Redesigning a minibinder against Stage 0 sporulation protein A homolog

Target, Stage 0 sporulation protein A homolog from Lachnospiraceae (possibly one domain of it): MKTILIIEDDIMIQNALGELLRVSGYQVFQSCNGMEGVEKFKKNKVDLILLDIMMPEKDGFDVCREVREMSQVPIIILTALDEEDAEVKCFDLKADDYIVKPYSVRVVLKRIEAIFRRANVGNQQEEDCLVYENLKLDLASRTVYVNGKEVFLTRIEFDIVKYLIRNQGKVCTRYELLSEVWECEYCTGEREVNFHIMNLRKKGIQGIQTVRGIGYKIGK

Starting binder, an 89-residue minibinder: SRAVERLERMMERGIANGDEEELVDFLLQVAFAARSSGRPDEEARRLLDQFREFLRALRRADRDGDDEGRARVLRAIRDVADRLLRAAR

Modelled complex:
């Protein structure tokens, strides 16, 4: 049985998420703030964290940093994106995924299942790495190097870059990226794709071209 | 009003099919709407807690094969959902 920790200051949202996850067969711990959340994380075995980054003050950012000092536990960020605020606040976060509010229960469950599924697959035989100009993707370690220097990417960011490099020269539509990277037919987050591309560019991933009104590509 | 209409359809589908996931989604969307209004509404919180308890009762009725209990619980869920939707208007 997998255990999920919810860190969310709004008690009504927190309780709704708690009910969802319990119905779905998870053990659930709930916390109304970051300090309590980190305490519960330390005292209990937690397999995934759902974290509202936009709690009062910078509590959610502090939680991400503190947890990452001691663990690689999967973290999914729940966020109310304002493009400017998201750009400033989400840069350099080492979370495994982001979900934009308002979200459906289906989106939450599919993202959790995808994370747990990937952990079980392990290092199945793939090509050792992908190279495009100054980018090198180590597929086994899921590490990206830009000009030989390691750059941290989230799972989604890595999978986007991998997909674009494998489809060099092709314009990959936002729908195609949602379908292939998120594996979710009911995800309608075109803005979510845009934010991940923006974050990739900020992290120094060059060569991603916007094809206005269609999608994204790498290469000519 | 379009948001309220969407919530009404979600609730209706969940009730008609006894679809617990759809009903939990309704619960979550109402909680988001309550957050957006700013201040906690004690009536809304009480109704959401009651809705959650009825969802647990629905799950027990399904597990136990209690068809009559299931029908009673679904009617109770509809009543609470209708109250939540009136508060949202």
């Amino acid at each position: 049985m997998k255990t999920i920790l919810i860190i969310e200051d709004d008690i009504m949202i927190q309780n709704a998420l708690g009910e969802l996850l319990r119905v779905s067969g998870y053990q659930v711990f709930q916390s109304c703030n970051g300090m309590e959340g980190v305490e519960k994380f330390k005292k209990n075995k937690v397999d995934l964290i759902l974290l509202d980054i936009m709690m009062p003050e910078k509590d959610g950012f502090d939680v991400c940093r503190e947890v990452r000092e001691m663990s690689q536990v999967p973290i999914i960020i729940l966020t109310a994106l304002d493009e400017e605020d998201a750009e400033v606040k989400c840069f350099d976060l080492k979370a495994d995924d982001y979900i934009v509010k308002p979200y459906s229960v289906r989106v939450v469950l599919k993202r959790i299942e995808a994370i747990f599924r990937r952990a079980n697959v392990g290092n199945q035989q793939e090509e050792d790495c992908l190279v495009y100009e100054n980018l090198k993707l180590d597929l086994a370690s899921r590490t990206v190097y830009v000009n030989g220097k390691e750059v941290f990417l989230t799972r989604i960011e890595f999978d986007i870059v991998k997909y674009l490099i494998r489809n060099q020269g092709k314009v990959c539509t936002r729908y195609e990226l949602l379908s292939e990277v998120w594996e979710c037919e009911y995800c309608t987050g075109e803005r979510e794709v845009n934010f991940h591309i923006m974050n990739l560019r900020k992290k120094g991933i060059q060569g991603i071209q916007t094809v206005r009104g269609i999608g994204y590509k790498i290469g000519k | 009003s379009r948001a309220v209409e969407r919530l009404e359809r979600m609730m209706e589908r969940g009730i008609a099919n006894g679809d617990e996931e759809e009903l939990v989604d309704f619960l979550l969307q109402v909680a988001f709407a309550a957050r957006s209004s700013g201040r906690p509404d004690e009536e809304a919180r009480r109704l959401l807690d009651q809705f959650r308890e009825f969802l647990r009762a629905l799950r027990r009725a399904d597990r136990d094969g209690d068809d009559e209990g299931r029908a009673r619980v679904l009617r109770a869920i509809r009543d609470v959902a209708d109250r939540l939707l009136r508060a949202a208007r």

The site came first. On the target, one helix supplied most of the surface: Met12, Ile13, Asn15, Ala16, Glu19, Leu20 and Val23. Beside it ran a loop, Lys101 to Ser104, leading into a helix with Val105 and Leu109. Acidic Glu8 and Asp10 lay at the edge. The surface was thus a greasy strip with charge around it.

The binder met it with helices 2 and 3. On helix 2, Leu27, Leu28, Ala31 and Phe32 faced the greasy strip, while Asp25 and Gln29 hydrogen-bonded through their side chains to the target's backbone at Val105 and Tyr103. On helix 3, Leu48 touched Met12, and Arg56 and Arg59 formed salt bridges with Glu19.

The structures were models, and every change in binding was a computed prediction, not a measurement. Each variant was compared with the template, meaning the best design so far.

1. The first variant carried Met10→Ile/Gly69→Ala, on helices 1 and 4. Predicted affinity was essentially unchanged, and the template stayed as it was. Neither position had a steady contact with the target before or after. Arg45 lost its contact with the target's Met12, with no visible cost. The likely reason for the flat result is that both substitutions lay away from the interface.

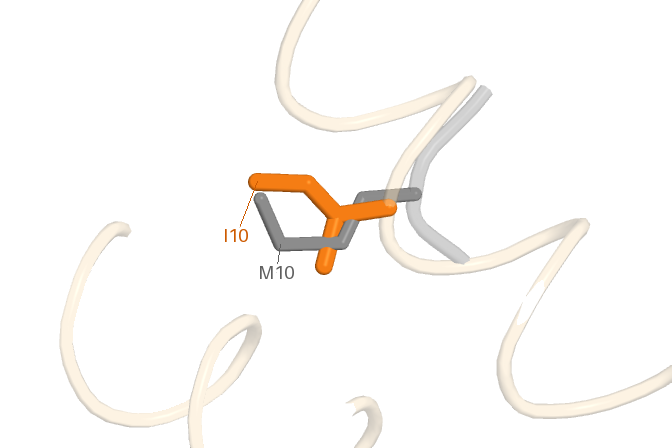
Met10→Ile, with the old side chain in gray and the new one in orange; no target residue (blue) is close enough to be drawn. Only one of the repeated predictions is pictured each time, with dashes for its possible hydrogen bonds; the text goes by what most predictions agree on, which may be fewer bonds.

2. Next came Gln29→Val/Ala34→Trp, both on helix 2. This variant was predicted to bind far worse, so the template was kept. Gln29 had hydrogen-bonded to the backbone of the target's Tyr103, and Ala34 had rested against Met12. The variant's model was too uncertain to read new contacts. Valine's side chain cannot hydrogen-bond, which probably hurt, but tryptophan's bulk arrived with it and the two effects cannot be separated.

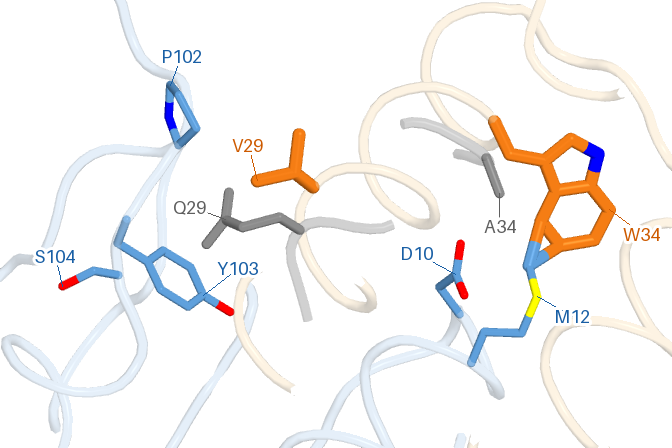
Gln29→Val/Ala34→Trp, shown with the target's Asp10, Met12, Pro102, Tyr103 and Ser104.

3. Leu28→Phe/Ala34→Val also altered helix 2. The modelled interface deteriorated, and the variant was set aside. In the template, Leu28 sat among the target's Ala16, Tyr103 and Val105, and Ala34 touched Met12. No dependable pose came back for the variant. Both new side chains were larger than the old, so crowding is a reasonable inference, though either could be responsible.

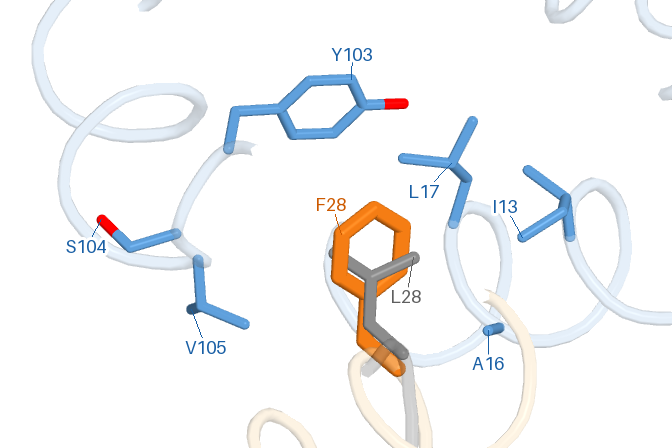
Leu28→Phe, shown with the target's Ile13, Ala16, Leu17, Tyr103, Ser104 and Val105.

4. Leu27→Gln on helix 2 was paired with Arg56→Leu on helix 3. Predicted binding held level, and the template did not change. Gln27 still lay against the target's Ala16. Leu56 gave up the salt bridge with Glu19 and kept only a marginal contact there, while the binder's Arg52 picked up a salt bridge with the same Glu19. That replacement may have balanced the loss.

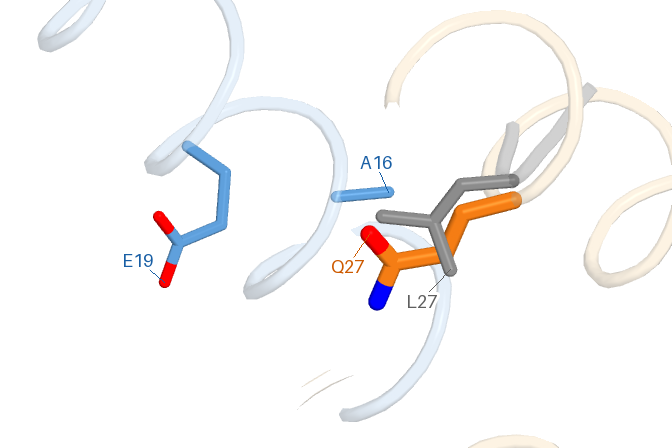
Leu27→Gln, shown with the target's Ala16 and Glu19.

5. Three substitutions came together: Val24→Ile on helix 2, Arg39→Gln in a loop and Arg59→Val on helix 3. Predicted affinity rose, and all three were carried into the template. Ile24 kept Val24's contact with the target's Leu20 and added Val23. Val59 lost Arg59's salt bridge with Glu19 but still touched Val23. Residue 39 had no steady contact either way. A plausible reading is that greasy side chains suit the Leu20 and Val23 patch, but the gain belongs to the set.

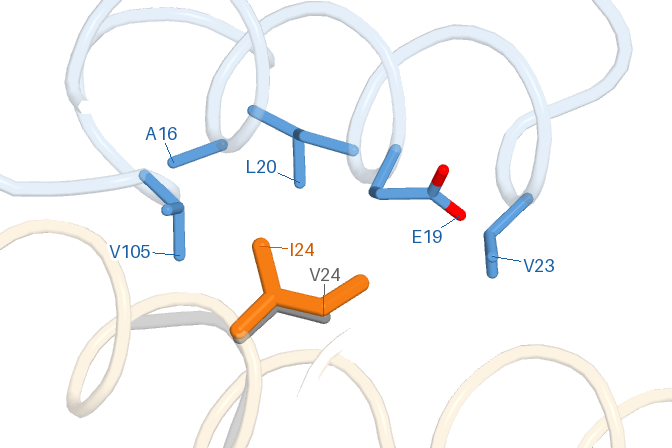
Val24→Ile, shown with the target's Ala16, Glu19, Leu20, Val23 and Val105.

6. Arg52→His, on helix 3, was tested alone. It was predicted to strengthen binding and joined the template. Arg52 had touched the target's Asn15 and Glu19 and formed a salt bridge with Glu19. His52 touched the same two residues, with a hydrogen bond to Glu19 in place of the salt bridge. Elsewhere, the binder's Glu21 gained a salt bridge with the target's Arg106, which may have contributed.

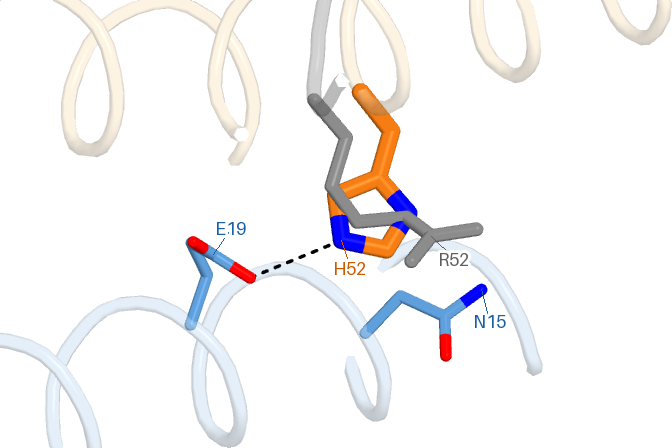
Arg52→His, shown with the target's Asn15 and Glu19.

7. Leu27→Tyr/Ala31→Ser/Phe32→Tyr reworked the face of helix 2. The variant was predicted to bind worse, and the template stood. Tyr27 added contacts with the target's Met12 and Asn15 to the one with Ala16. Ser31 kept Met12 but lost Ile13. Tyr32 gained a hydrogen bond to Tyr103 but lost Pro102. Added polarity against a greasy surface may have cost more than the new contacts returned; no single substitution can be blamed.

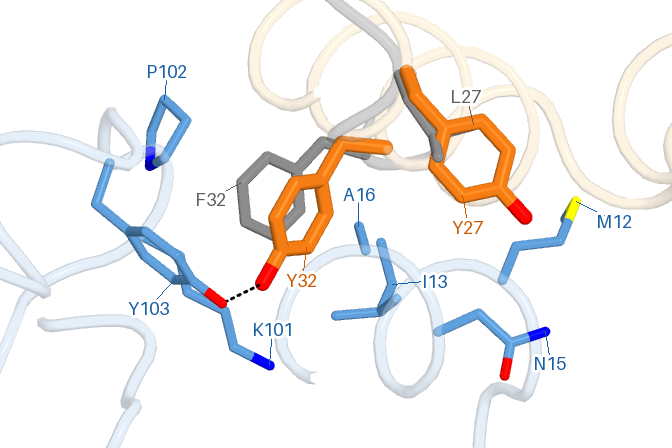
Leu27→Tyr/Phe32→Tyr, shown with the target's Met12, Ile13, Asn15, Ala16, Lys101, Pro102 and Tyr103.

8. Arg56→Asp, on helix 3, was another single substitution. Predicted affinity fell sharply, and Arg56 was retained. In the template, Arg56 sat near the target's Arg22, a pairing of like charges. Removing that clash did not help. The variant had no reliable pose, but an acid placed near the target's Glu19 would be expected to repel it, which is the likeliest explanation.

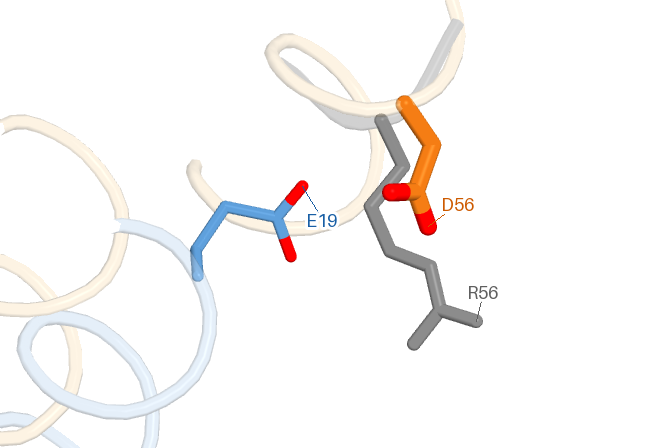
Arg56→Asp, laid onto the earlier design's pose, with the target's Glu19.

9. Gln29→Ser/Phe32→Val/Arg56→Tyr spanned helices 2 and 3. The variant was predicted to bind far worse and was dropped. Gln29 had bonded to Tyr103's backbone, and Phe32 had covered the target's Ile13, Lys101, Pro102 and Tyr103. The new contacts could not be read with confidence. Serine and valine are both shorter than what they replaced, so lost reach is a fair guess, with tyrosine's share unknown.

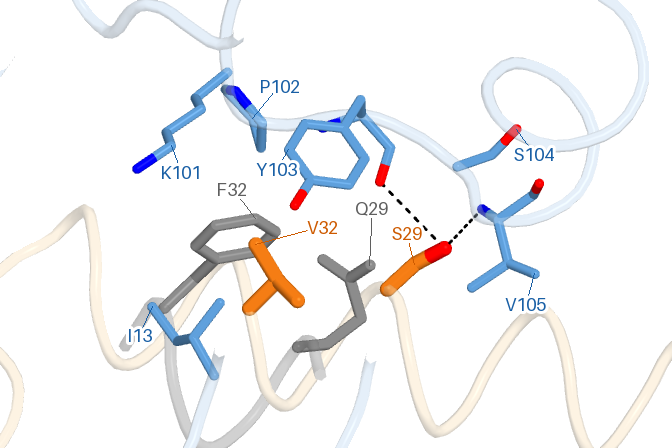
Gln29→Ser/Phe32→Val, shown with the target's Ile13, Lys101, Pro102, Tyr103, Ser104 and Val105.

10. Leu28→Glu on helix 2 was joined by Leu48→Ile on helix 3. The modelled interface deteriorated badly, leaving the template in place. Leu28 had been lodged against the target's Ile13, Ala16 and Tyr103, and Leu48 against Met12. No trustworthy pose emerged. A charged side chain in a greasy contact is the probable problem, although Ile48 was not tested separately.

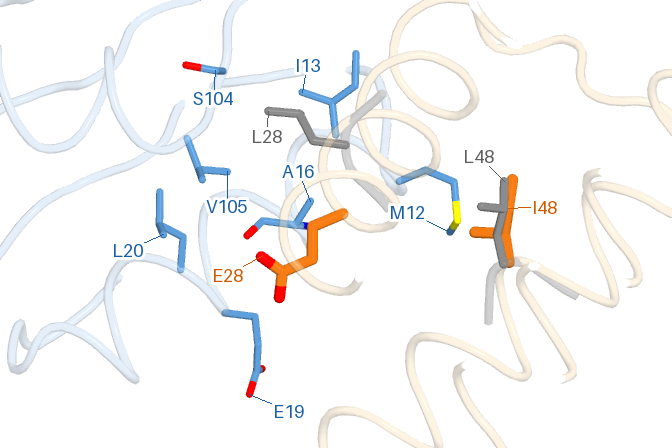
Leu28→Glu/Leu48→Ile, laid onto the earlier design's pose, with the target's Met12, Ile13, Ala16, Glu19, Leu20, Ser104 and Val105.

11. Leu28→Met/Phe32→Arg returned to helix 2. Here too predicted affinity dropped by a large margin, and neither substitution was kept. The template's Leu28 and Phe32 both touched the target's Ile13 and Tyr103, with Phe32 also reaching Lys101 and Pro102. The variant's pose was unreliable. Arginine near the target's Lys101 would set like charges together, a likely penalty; methionine's part remains open.

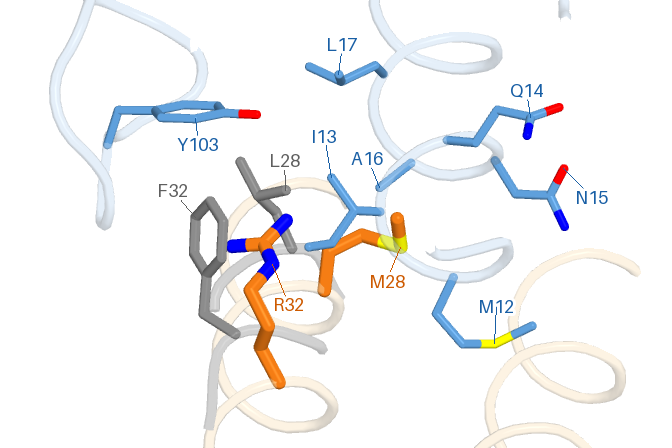
Leu28→Met/Phe32→Arg, laid onto the earlier design's pose, with the target's Met12, Ile13, Gln14, Asn15, Ala16, Leu17 and Tyr103.

12. Leu27→Gln came back, now with Arg35→Gln, both on helix 2. The variant was predicted to bind better, and both substitutions entered the template. Gln27 kept the contact with the target's Ala16. Arg35 had formed salt bridges with Glu8, Asp9, Asp10 and Asp52 while sitting close to Lys101; Gln35 made only light contacts with Glu8, Asp10, Ile13 and Lys101. His52 also lost its hydrogen bond to Glu19. Relief from Lys101 is possible, but the contacts do not really explain the gain.

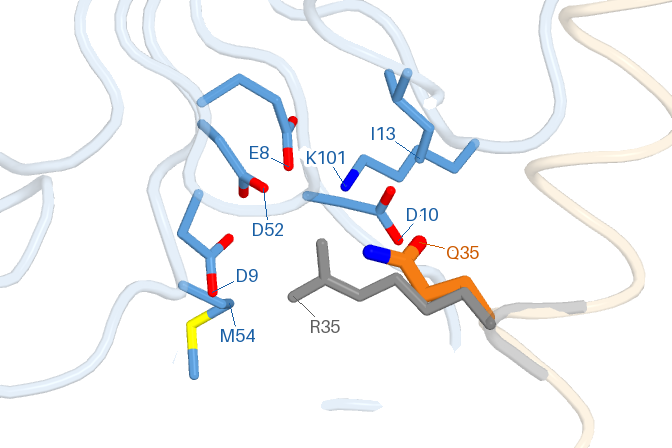
Arg35→Gln, shown with the target's Glu8, Asp9, Asp10, Ile13, Asp52, Met54 and Lys101.

13. Asp25→Val/Gln35→Asp/Val59→Arg touched helices 2 and 3. It was predicted to weaken binding severely, and the template was unchanged. Asp25 had hydrogen-bonded to the backbone of the target's Val105, Gln35 had brushed Glu8 and Asp10, and Val59 had covered Val23. The new pose was not dependable. Valine could not replace Asp25's hydrogen bond, a likely part of the loss, but the three effects were not separated.

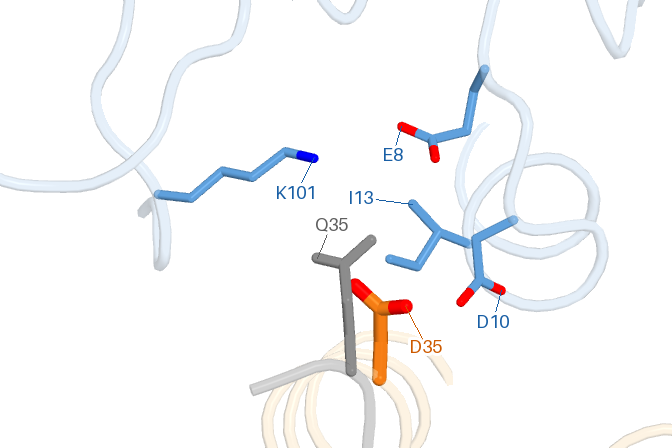
Gln35→Asp, shown with the target's Glu8, Asp10, Ile13 and Lys101.

14. Asp25→Glu/Phe32→Leu/Gln50→Glu followed, the last on helix 3. Predicted affinity barely moved, so the template remained. Glu25 preserved the hydrogen bond to Val105's backbone, and Leu32 touched the same four target residues as Phe32. Position 50 had no steady contact. Similar chemistry, acid for acid and greasy for greasy, probably explains the tolerance.

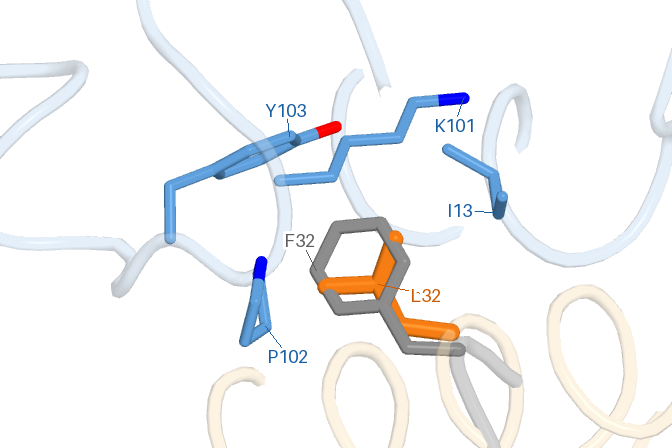
Phe32→Leu, shown with the target's Ile13, Lys101, Pro102 and Tyr103.

15. Gln27→Asn/Phe32→Tyr/Arg56→His was the next set. The variant was predicted to bind far worse and was not adopted. Asn27, shorter than glutamine, had only a slight contact with the target's Ala16. Tyr32 again exchanged Pro102 for a hydrogen bond to Tyr103, and His56 gained a hydrogen bond to Glu19. These modest shifts do not account for so large a fall.

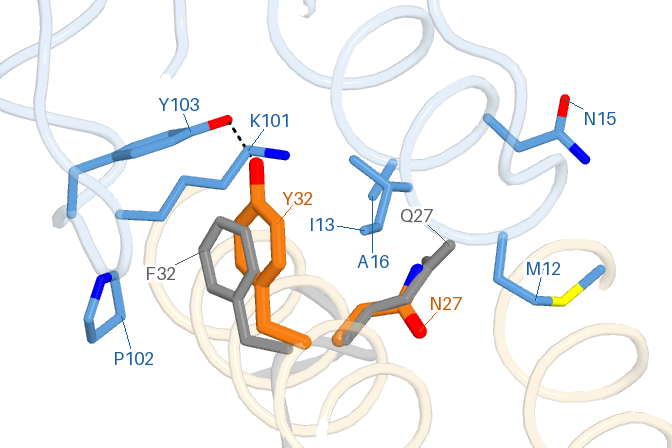
Gln27→Asn/Phe32→Tyr, shown with the target's Met12, Ile13, Asn15, Ala16, Lys101, Pro102 and Tyr103.

16. Phe32→Gly was tried by itself. Predicted binding worsened, and Phe32 stayed. Gly32 retained just a faint contact with the target's Ile13, losing Lys101, Pro102 and Tyr103. Leu28 gained Leu17 and Val105 but lost Ile13, while Gln35 gained Ile13. The inference is simple: glycine has no side chain to cover this surface, and the neighbours did not make up for it.

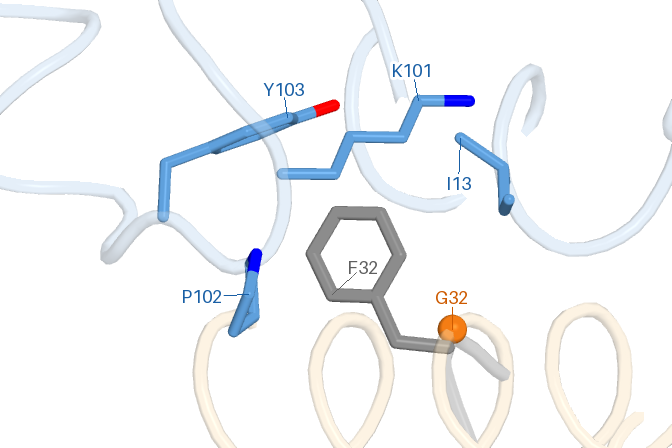
Phe32→Gly, shown with the target's Ile13, Lys101, Pro102 and Tyr103.

17. Glu21→Leu/Asp25→Glu on helix 2 were combined with Asp67→Glu on helix 4. The variant was predicted to bind far worse, and the template was left alone. Glu21 had touched the target's Val105, Asp25 had bonded to that residue's backbone, and Asp67 had no steady contact. No confident model was available to explain the drop. Glu25 had been tolerated in another combination, which casts some suspicion on Leu21 without proving it.

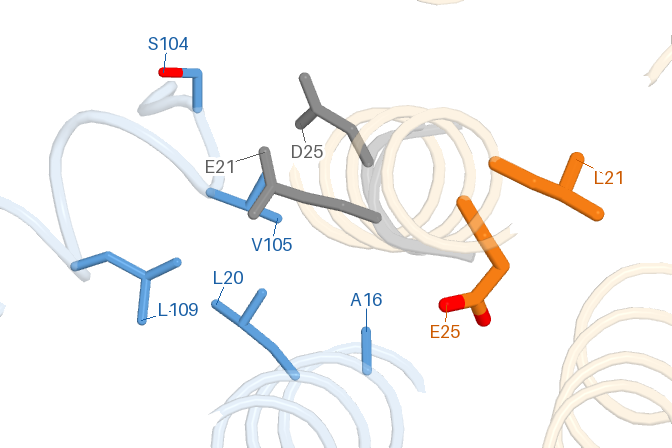
Glu21→Leu/Asp25→Glu, laid onto the earlier design's pose, with the target's Ala16, Leu20, Ser104, Val105 and Leu109.

The best design was therefore the template reached with Leu27→Gln/Arg35→Gln, which also carried Val24→Ile, Arg39→Gln, Arg59→Val and Arg52→His. It was predicted to bind far better than the start.

Final binder: SRAVERLERMMERGIANGDEEELIDFQLQVAFAAQSSGQPDEEARRLLDQFHEFLRALVRADRDGDDEGRARVLRAIRDVADRLLRAAR

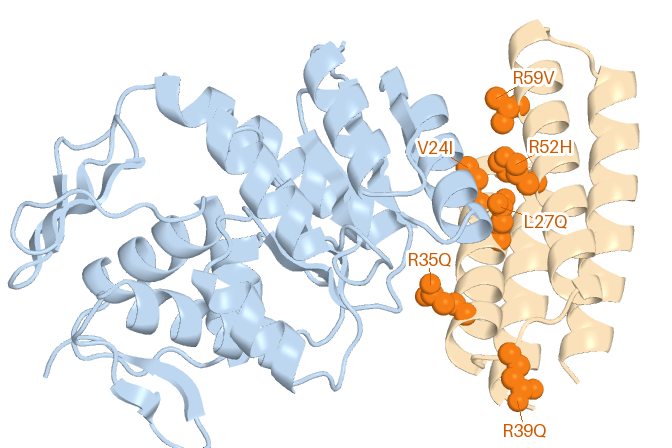
The whole final complex, target in pale blue and binder in pale orange, with side chains that differ from the start as orange spheres.

What did this target want from a binder? The predictions favored a greasy core on helix 2. Position 32 needed a side chain that covered Ile13, Lys101, Pro102 and Tyr103: phenylalanine served, leucine was tolerated in company, and glycine alone was worse. Leucine was the best choice seen at 28, though its replacements were always tested with other changes. Small alanines at 31 and 34 were favored on similarly shared evidence.

Around that core, the predictions favored side chains able to hydrogen-bond to the target's backbone: an acid at 25 for Val105 and glutamine at 29 for Tyr103. Isoleucine at 24 and valine at 59 suited the Leu20 and Val23 patch as part of a winning set. Glutamine was accepted at 27 and 35, and histidine at 52 was the one gain tied to a single substitution.

The clearest thing to avoid was an acid at 56, near Glu19. Charge at 28 or 32, and loss of the hydrogen-bonding side chains at 25 or 29, also looked unfavorable, but those warnings came from combined changes and should be held more loosely.